Interviewer: What is the target, and where is its site?

Designer: It is an anti-sigma factor antagonist from Eubacteriales. The site is mostly helical, a hydrophobic patch bordered by arginines and lysines.

Interviewer: The target sequence is: MFFCKSFEFILFSRGEKMKISYENSSGSLMIRLIGDVDDNGIIKARQDIDRLLEKERYYEVVFDFSGVSFMDSTGIGMLLGRYKKLEKLSVPMYVTGTNKQVDKVFFTSGIYEIICKLA

Our starting nanobody, numbered sequentially along the chain, is: EVQLVESGGGLVQPGGSLRLSCAASGRTSIIQIMAWFRQAPGQEREFVAGINRSGSRILYADSVRGRFTNSRDNSKNTLYLQMNSLRAEDTAVYYCAATDLGFFLGAEEQDVYDYWGQGTLVTVSS

Backbone model:
């Protein structure tokens, strides 16, 4: 029987287009991005993600893009910055749920050369 | 290990020019992107300019485009920032940064950079 350890929490910030939610399943920390990953909401989302990474216990982190339709260079930077932080902790980072536009950006930028996509 | 040392900062009048240098040493062969960031008192560090290893891609913050020129000399492992038409708002400590990631998209994100210099102060004042 599979248990989720936590309810999905939706973290809101006032006036922002982007939100996050997360679920920690026995050390597999999934962070779901909701909305466009651009300048408008990225600062608050980055802070919330960093707070989660400081407080949660995990052996891997998965970024879920199923709620994301658009991603730009600011979003790429946020993702790579978290990759660098997790790399220093020897914690693998994965991505999942990407649509065709996000896949194209990740492929052409070279992200898939260092970060594995889960099916 | 990579070490970065900035030089060339100083006091200059508005409209003046300065050229900053950043000498890289150590394991410089791993460096893919070098950048300049700056930080004014009480402000967060902000991206100024970035350049990839070959020099084929150069990115500028909007506030400096057309006034600053970023370049690098790989034979000397040195990054340069030519700053022209300086303004009071350009007053800051300027930092050199480097990363082994070759992803130029996202190069403005400070958390991508593993190696940082100690900074050089630029003061633009009458």
């Amino acid at each position: 029987m599979f248990f989720c350890k936590s309810f999905e929490f939706i973290l809101f910030s006032r006036g922002e287009k982007m939100k996050i939610s997360y679920e920690n399943s026995s050390g597999s920390l999934m962070i779901r991005l909701i909305g466009d990953v651009d300048d408008n909401g990225i600062i608050k989302a980055r802070q919330d993600i960093d707070r989660l990474l400081e407080k949660e216990r995990y052996y891997e982190v998965v970024f879920d893009f199923s709620g994301v339709s658009f991603m730009d260079s600011t979003g790429i930077g946020m993702l790579l910055g978290r990759y660098k932080k997790l790399e220093k902790l020897s914690v693998p980072m994965y991505v999942t749920g990407t649509n065709k536009q996000v896949d194209k950006v990740f492929f052409t930028s070279g992200i898939y050369e260092i970060i594995c996509k889960l099916a | 290990e990579v070490q970065l040392v900035e030089s060339g900062g100083g006091l200059v009048q508005p409209g003046g020019s300065l050229r900053l240098s950043c000498a890289a040493s150590g394991r410089t062969s791993i460096i893919q992107i070098m950048a300049w960031f700056r930080q004014a008192p009480g402000q967060e560090r902000e991206f100024v300019a970035g350049i990839n290893r070959s020099g084929s891609r150069i990115l500028y913050a909007d506030s400096v485009r057309g006034r600053f020129t970023n370049s690098r000399d790989n034979s000397k492992n040195t990054l340069y920032l030519q700053m022209n038409s300086l303004r009071a708002e350009d007053t800051a400590v300027y930092y050199c940064a480097a990363t082994d990631l070759g992803f130029f998209l996202g190069a403005e994100e400070q958390d991508v950079y593993d190696y940082w210099g100690q900074g050089t102060l630029v003061t633009v004042s009458s």

How do they meet?

Designer: Through the binder's CDR3 loop. All the structures and outcomes here are computed predictions, untested by experiment. Each variant is compared with the working design, the best so far.

Interviewer: What happens with the binder changes Phe103Gly, Leu105Met and Asp114Glu?

Designer: They are predicted to diminish binding greatly. Phe103 rests against target Leu80, Ser109, Gly110, Ile111 and Ile114. Glycine probably leaves that patch uncovered, but the variant cannot be placed reliably, and the other changes may contribute.

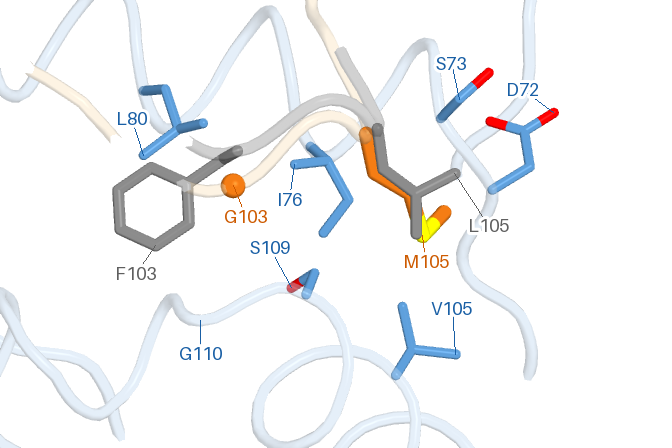
Leu105Met and Phe103Gly near target Ile76 and Leu80, with old side chains gray, new ones orange and target residues blue. Dashes in these pictures mark polar contacts in a single prediction; only those that persist from model to model count as bonds in the text.

Interviewer: And Phe103Trp, Glu109Tyr and Val112Ile?

Designer: That variant comes out far behind in the prediction, its placement uncertain. Tyrosine cannot keep Glu109's salt bridge to target Arg46, and the larger residues at 103 and 112 may crowd target Leu80.

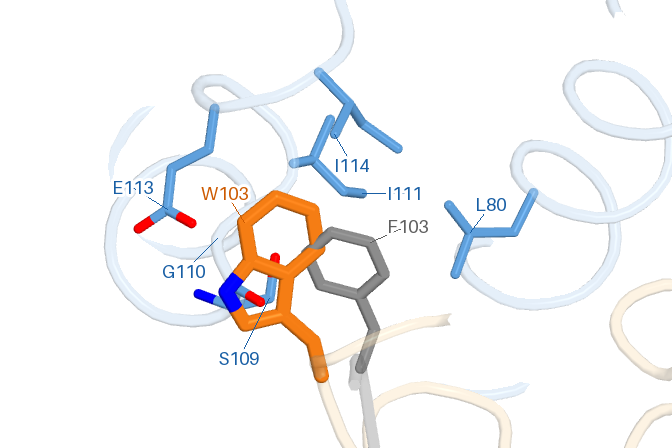
Phe103Trp overlaid on the working design's pose, near target Leu80 and Ile114.

Interviewer: What about Glu109Gln alone?

Designer: It is predicted to be strongly deleterious, and no dependable complex emerges. Glutamine keeps roughly glutamate's shape without its charge, which suggests that the attraction to target Arg46 matters.

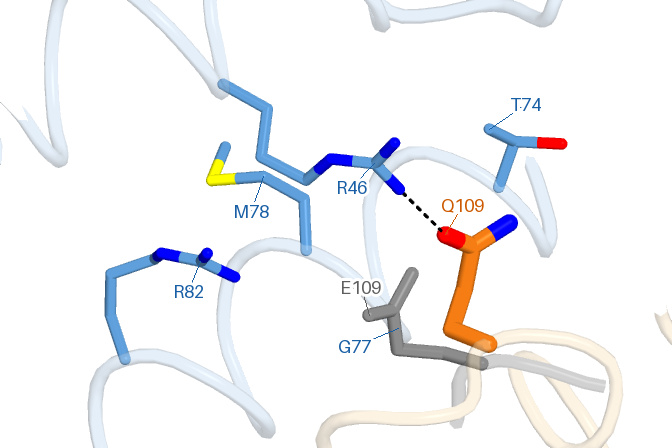
Glu109Gln beside target Arg46 and Gly77.

Interviewer: How do Leu101Ala, Leu105Phe and Glu108Met fare?

Designer: Predicted binding falls sharply. Leu101 touches target Leu80 and Lys84, Leu105 touches target Ser73 and Ile76, and Glu108 hydrogen-bonds to that serine. The new contacts are unresolved, but alanine probably reaches less far, and methionine hydrogen-bonds poorly.

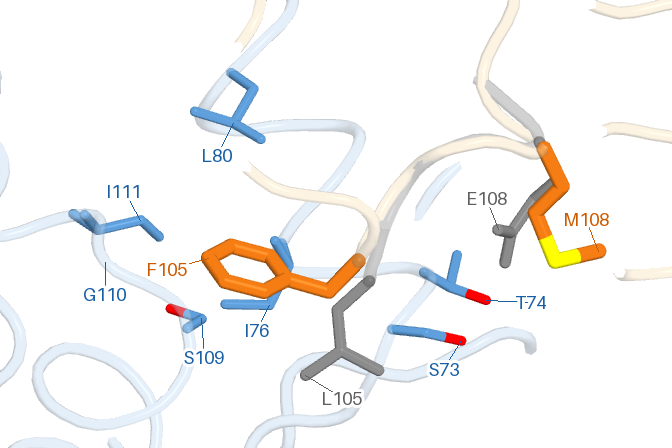
Leu105Phe and Glu108Met overlaid on the working design's pose, near target Ser73 and Ile76.

Interviewer: Suppose we combine Phe103Trp, Leu105Ser and Val112Gln?

Designer: The prediction puts that far behind, with no clear docking arrangement. Tryptophan may be too bulky, and polar glutamine may be a poor substitute for valine against target Leu80.

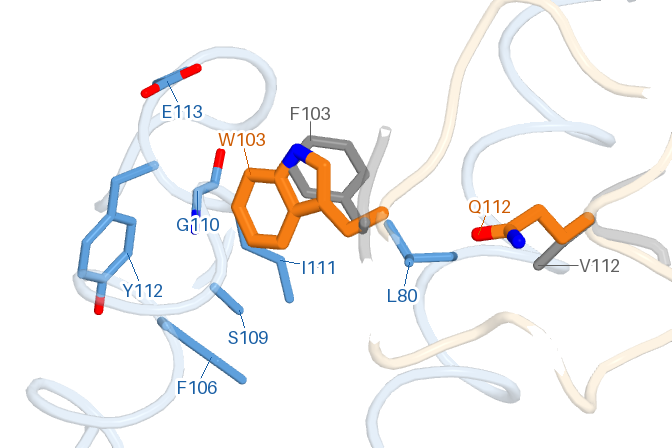
Phe103Trp and Val112Gln overlaid on the working design's pose, near target Leu80 and Ile111.

Interviewer: What does Gly106His do?

Designer: It is predicted to diminish binding severely. The glycine just grazes target Ser73, Ile76 and Gly77. There may be no room for a side chain, though the variant's geometry is too uncertain to show a clash.

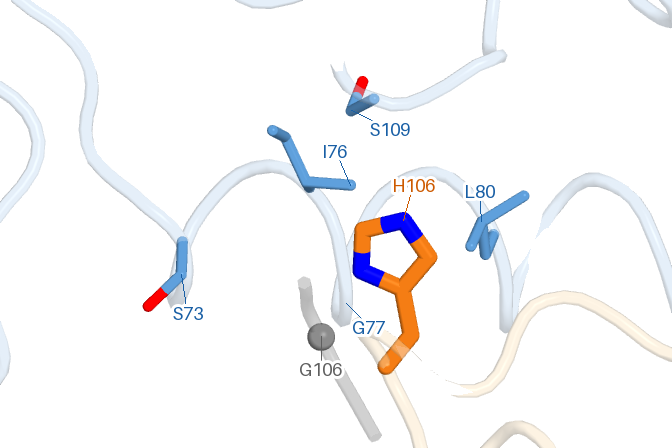
Gly106His beside target Ser73, Ile76 and Gly77.

Interviewer: And Thr99Val?

Designer: It comes out behind in the prediction. Either residue only brushes target Lys84, but that lysine loses its salt bridge with binder Asp100 and its packing with Leu101, while binder Glu108 gains packing against target Ser73. Threonine's hydroxyl may help shape the loop.

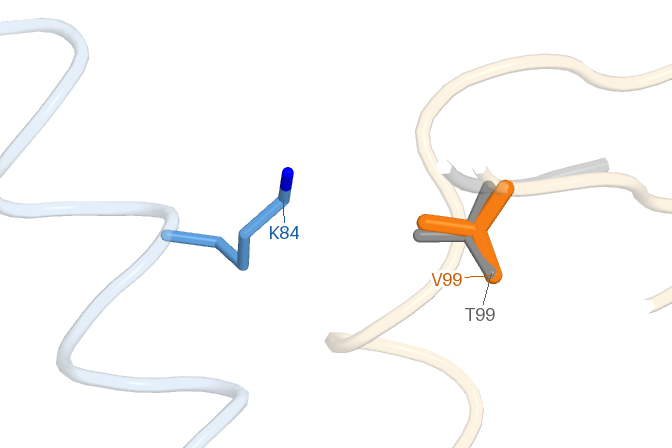
Thr99Val near target Lys84.

Interviewer: What about Phe103Met, Glu109Asp and Asp114Gly?

Designer: Together they are predicted to be about neutral, so the working design stays. Methionine keeps target Leu80, Gly110 and Ile114 but loses Ser109 and Ile111. Glycine gives up Asp114's bridges to target Lys84 and Lys88. Asp109 still pairs with target Arg46 and adds a hydrogen bond to the backbone of target Met78. Gains and losses may cancel.

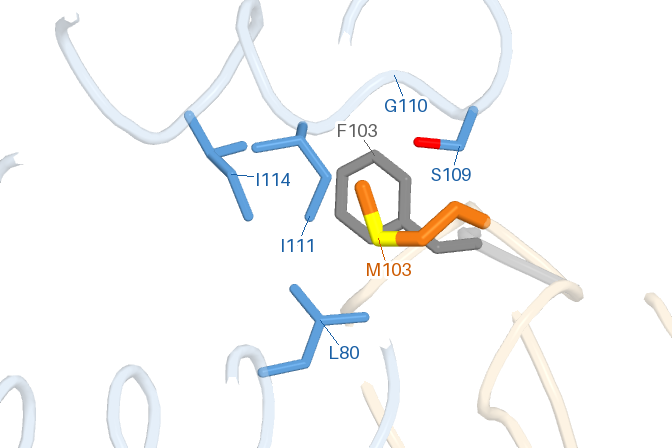
Phe103Met beside target Leu80, Gly110 and Ile114.

Interviewer: How about Leu101Tyr, Phe103Tyr and Val112Ile?

Designer: They are predicted to be highly deleterious, leaving no trustworthy complex. All three original residues touch target Leu80, so enlarging them together may overcrowd it.

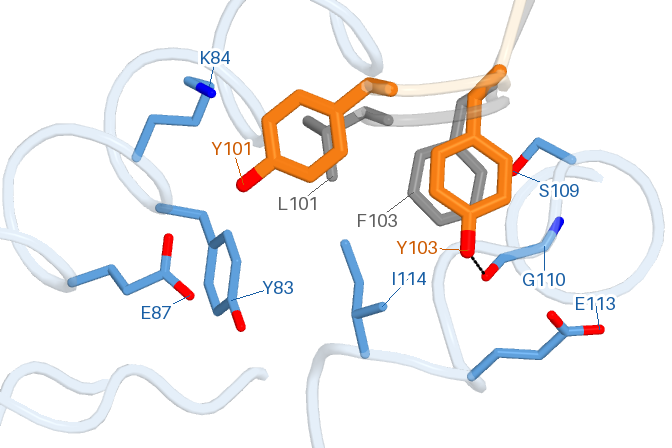
Phe103Tyr and Leu101Tyr near target Tyr83, Lys84 and Ile114.

Interviewer: And Gly106Arg, Glu109Arg and Asp114Glu?

Designer: This variant falls far behind in the prediction. Its contacts cannot be read, but arginine at 109 would probably repel target Arg46, the glutamate's partner, while arginine at 106 adds bulk close to the helix.

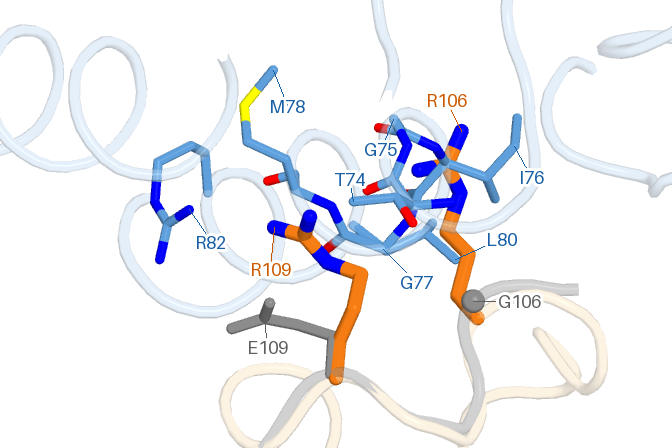
Glu109Arg and Gly106Arg overlaid on the working design's pose, near target Gly77 and Arg82.

Interviewer: What comes of Leu105Phe, Glu108Ser and Glu109Tyr?

Designer: A large predicted loss of binding, with no settled orientation. Removing the acid opposite target Arg46 could suffice, though altered contacts around target Ser73 may also count.

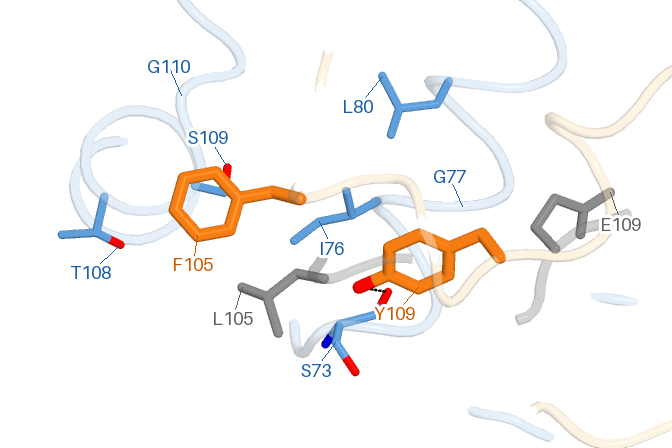
Glu109Tyr and Leu105Phe near target Ser73, Ile76 and Gly77.

Interviewer: What about Phe103Ile, Leu105Ser and Glu109Asp?

Designer: They are predicted to boost binding, and this becomes the working design. Ile103 keeps all of phenylalanine's partners, so an aromatic ring seems unnecessary. Ser105 retains target Ile76 but releases Ser73. Asp109 holds target Arg46 and Gly77 and again bonds to the Met78 backbone, perhaps because its shorter chain positions the carboxylate well.

Elsewhere, binder Leu101 gains target Tyr83. Binder Asp111 escapes the like charge of target Asp50, but loses packing with target Gly81 and a bridge to Lys85. No single change can take the credit.

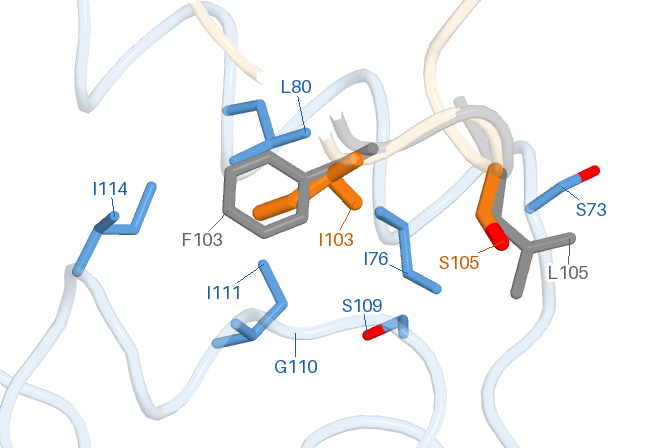
Phe103Ile and Leu105Ser near target Ile76, Leu80 and Ile114.

Interviewer: How does Gly106Leu fare on that design?

Designer: It is predicted to diminish binding greatly, and the binder's position becomes uncertain. The glycine skims target Ser73, Ile76, Gly77 and Leu80. With leucine faring like histidine, limited space or a need for glycine's flexibility seems likely.

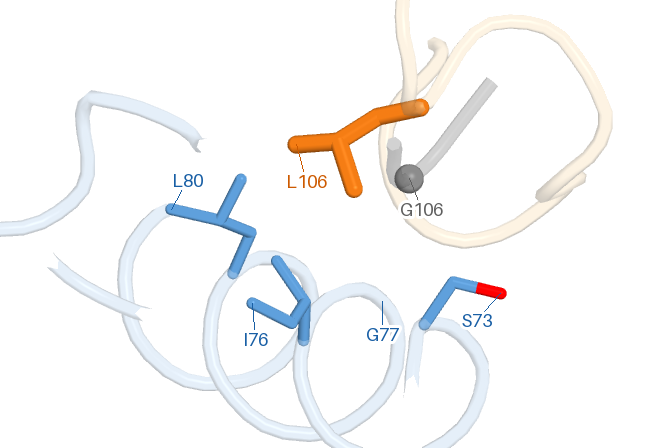
Gly106Leu beside target Ile76, Gly77 and Leu80.

Interviewer: And Arg57Gln, Asp100Asn and Ala107Val?

Designer: They come out ahead in the prediction, and all carry forward. Asn100 hydrogen-bonds to target Lys84 in place of a salt bridge. Binder positions 57, in CDR2, and 107 make no lasting contact before or after. Binder Asp111 picks up a bridge to target Arg46, while Asp114 loses its bridge to target Lys88. These exchanges don't clearly explain the gain.

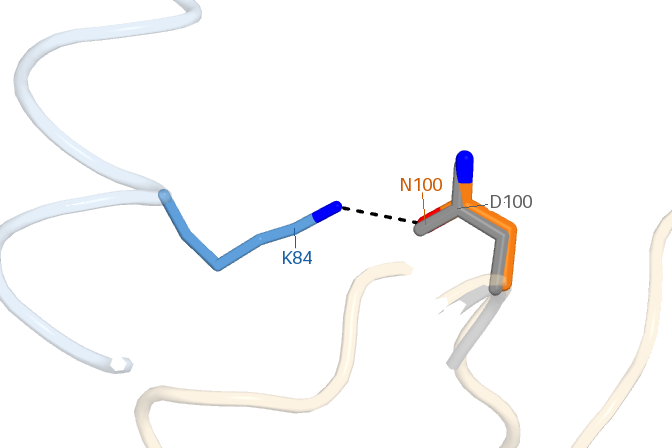
Asp100Asn beside target Lys84.

Interviewer: What do Ser105Ala, Asp111Lys and Val112Leu do?

Designer: The set is predicted to be strongly deleterious, without a reliable structure. Asp111 bridges target Arg46 and Arg82, so lysine would probably bring repulsion. Effects of the other changes, against target Ile76 and Leu80, cannot be separated out.

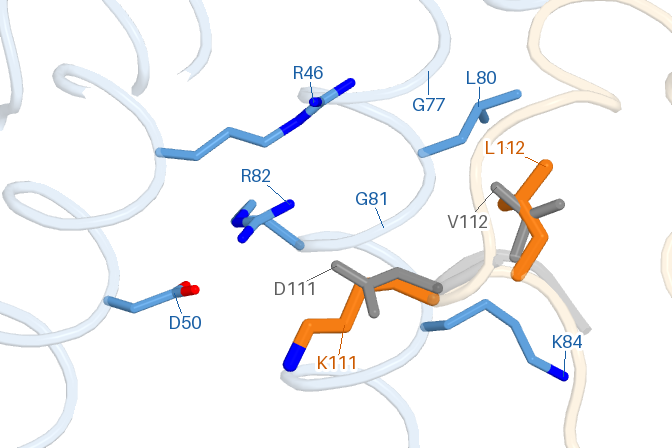
Asp111Lys and Val112Leu near target Arg46, Leu80 and Arg82.

Interviewer: What about Gly102Lys?

Designer: It is predicted to be beneficial and joins the working design. Neither glycine nor lysine consistently touches the target, so the contacts offer no explanation.

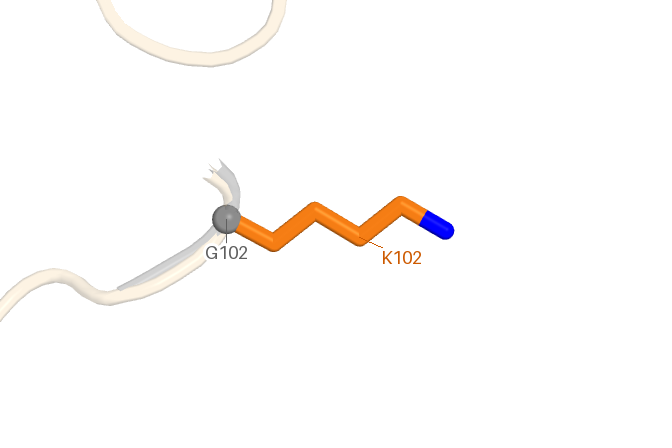
Gly102Lys, with no target residue close enough to draw.

Interviewer: And Leu101Asp, Ile103Pro and Glu108Asn?

Designer: They come out far behind in the prediction, with the interface unresolved. Aspartate puts a charge where leucine meets target Leu80, proline may distort the loop over the hydrophobic patch, and asparagine may fall short of target Ser73.

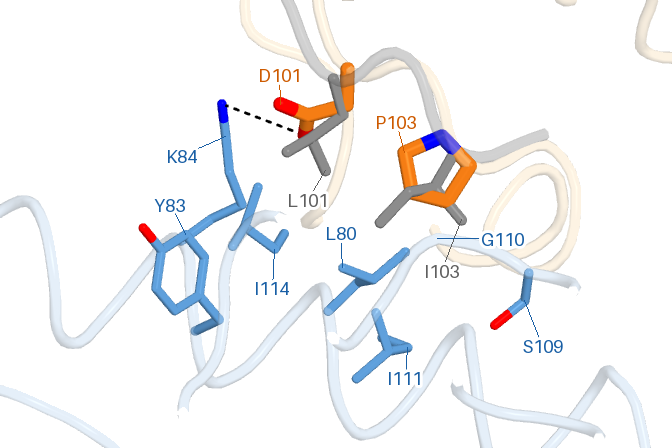
Ile103Pro and Leu101Asp near target Leu80, Lys84 and Ile114.

Interviewer: Which design is best overall?

Designer: The one carrying Arg57Gln, Asp100Asn, Gly102Lys, Phe103Ile, Leu105Ser, Ala107Val and Glu109Asp. It comes out far ahead of the start in the prediction, with a confidently modelled interface.

Its sequence is: EVQLVESGGGLVQPGGSLRLSCAASGRTSIIQIMAWFRQAPGQEREFVAGINRSGSQILYADSVRGRFTNSRDNSKNTLYLQMNSLRAEDTAVYYCAATNLKIFSGVEDQDVYDYWGQGTLVTVSS

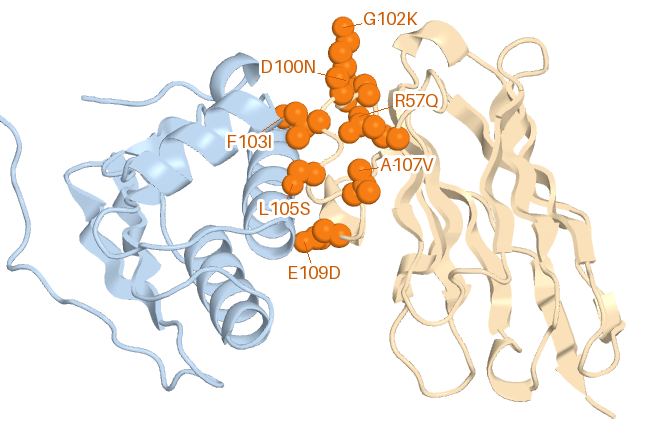
The final complex, with the target pale blue, the binder pale orange and side chains that differ from the start as orange spheres.

Interviewer: So what does this target want from a binder?

Designer: The predictions favor moderately sized hydrophobic residues around target Leu80, supplied by binder Leu101, Ile103 and Val112. They also favor acids at binder 109 and 111, facing the target's Arg46 and Arg82, with aspartate at 109 reaching the target Met78 backbone too.

Around that core, binder Ser105 touches target Ile76, Glu108 bonds to target Ser73, and Asn100 and Asp114 engage target Lys84, though the acid at 114 looks less essential. Binder Thr99, Gly106 and Lys102 are favored despite little or no contact.

The predictions argue most directly against removing the charge at binder 109 or adding bulk at 106. Lysine at 111, alanine, aspartate or tyrosine at 101, and glycine, proline, tyrosine or tryptophan at 103 also look worth avoiding, although each appears only alongside other changes.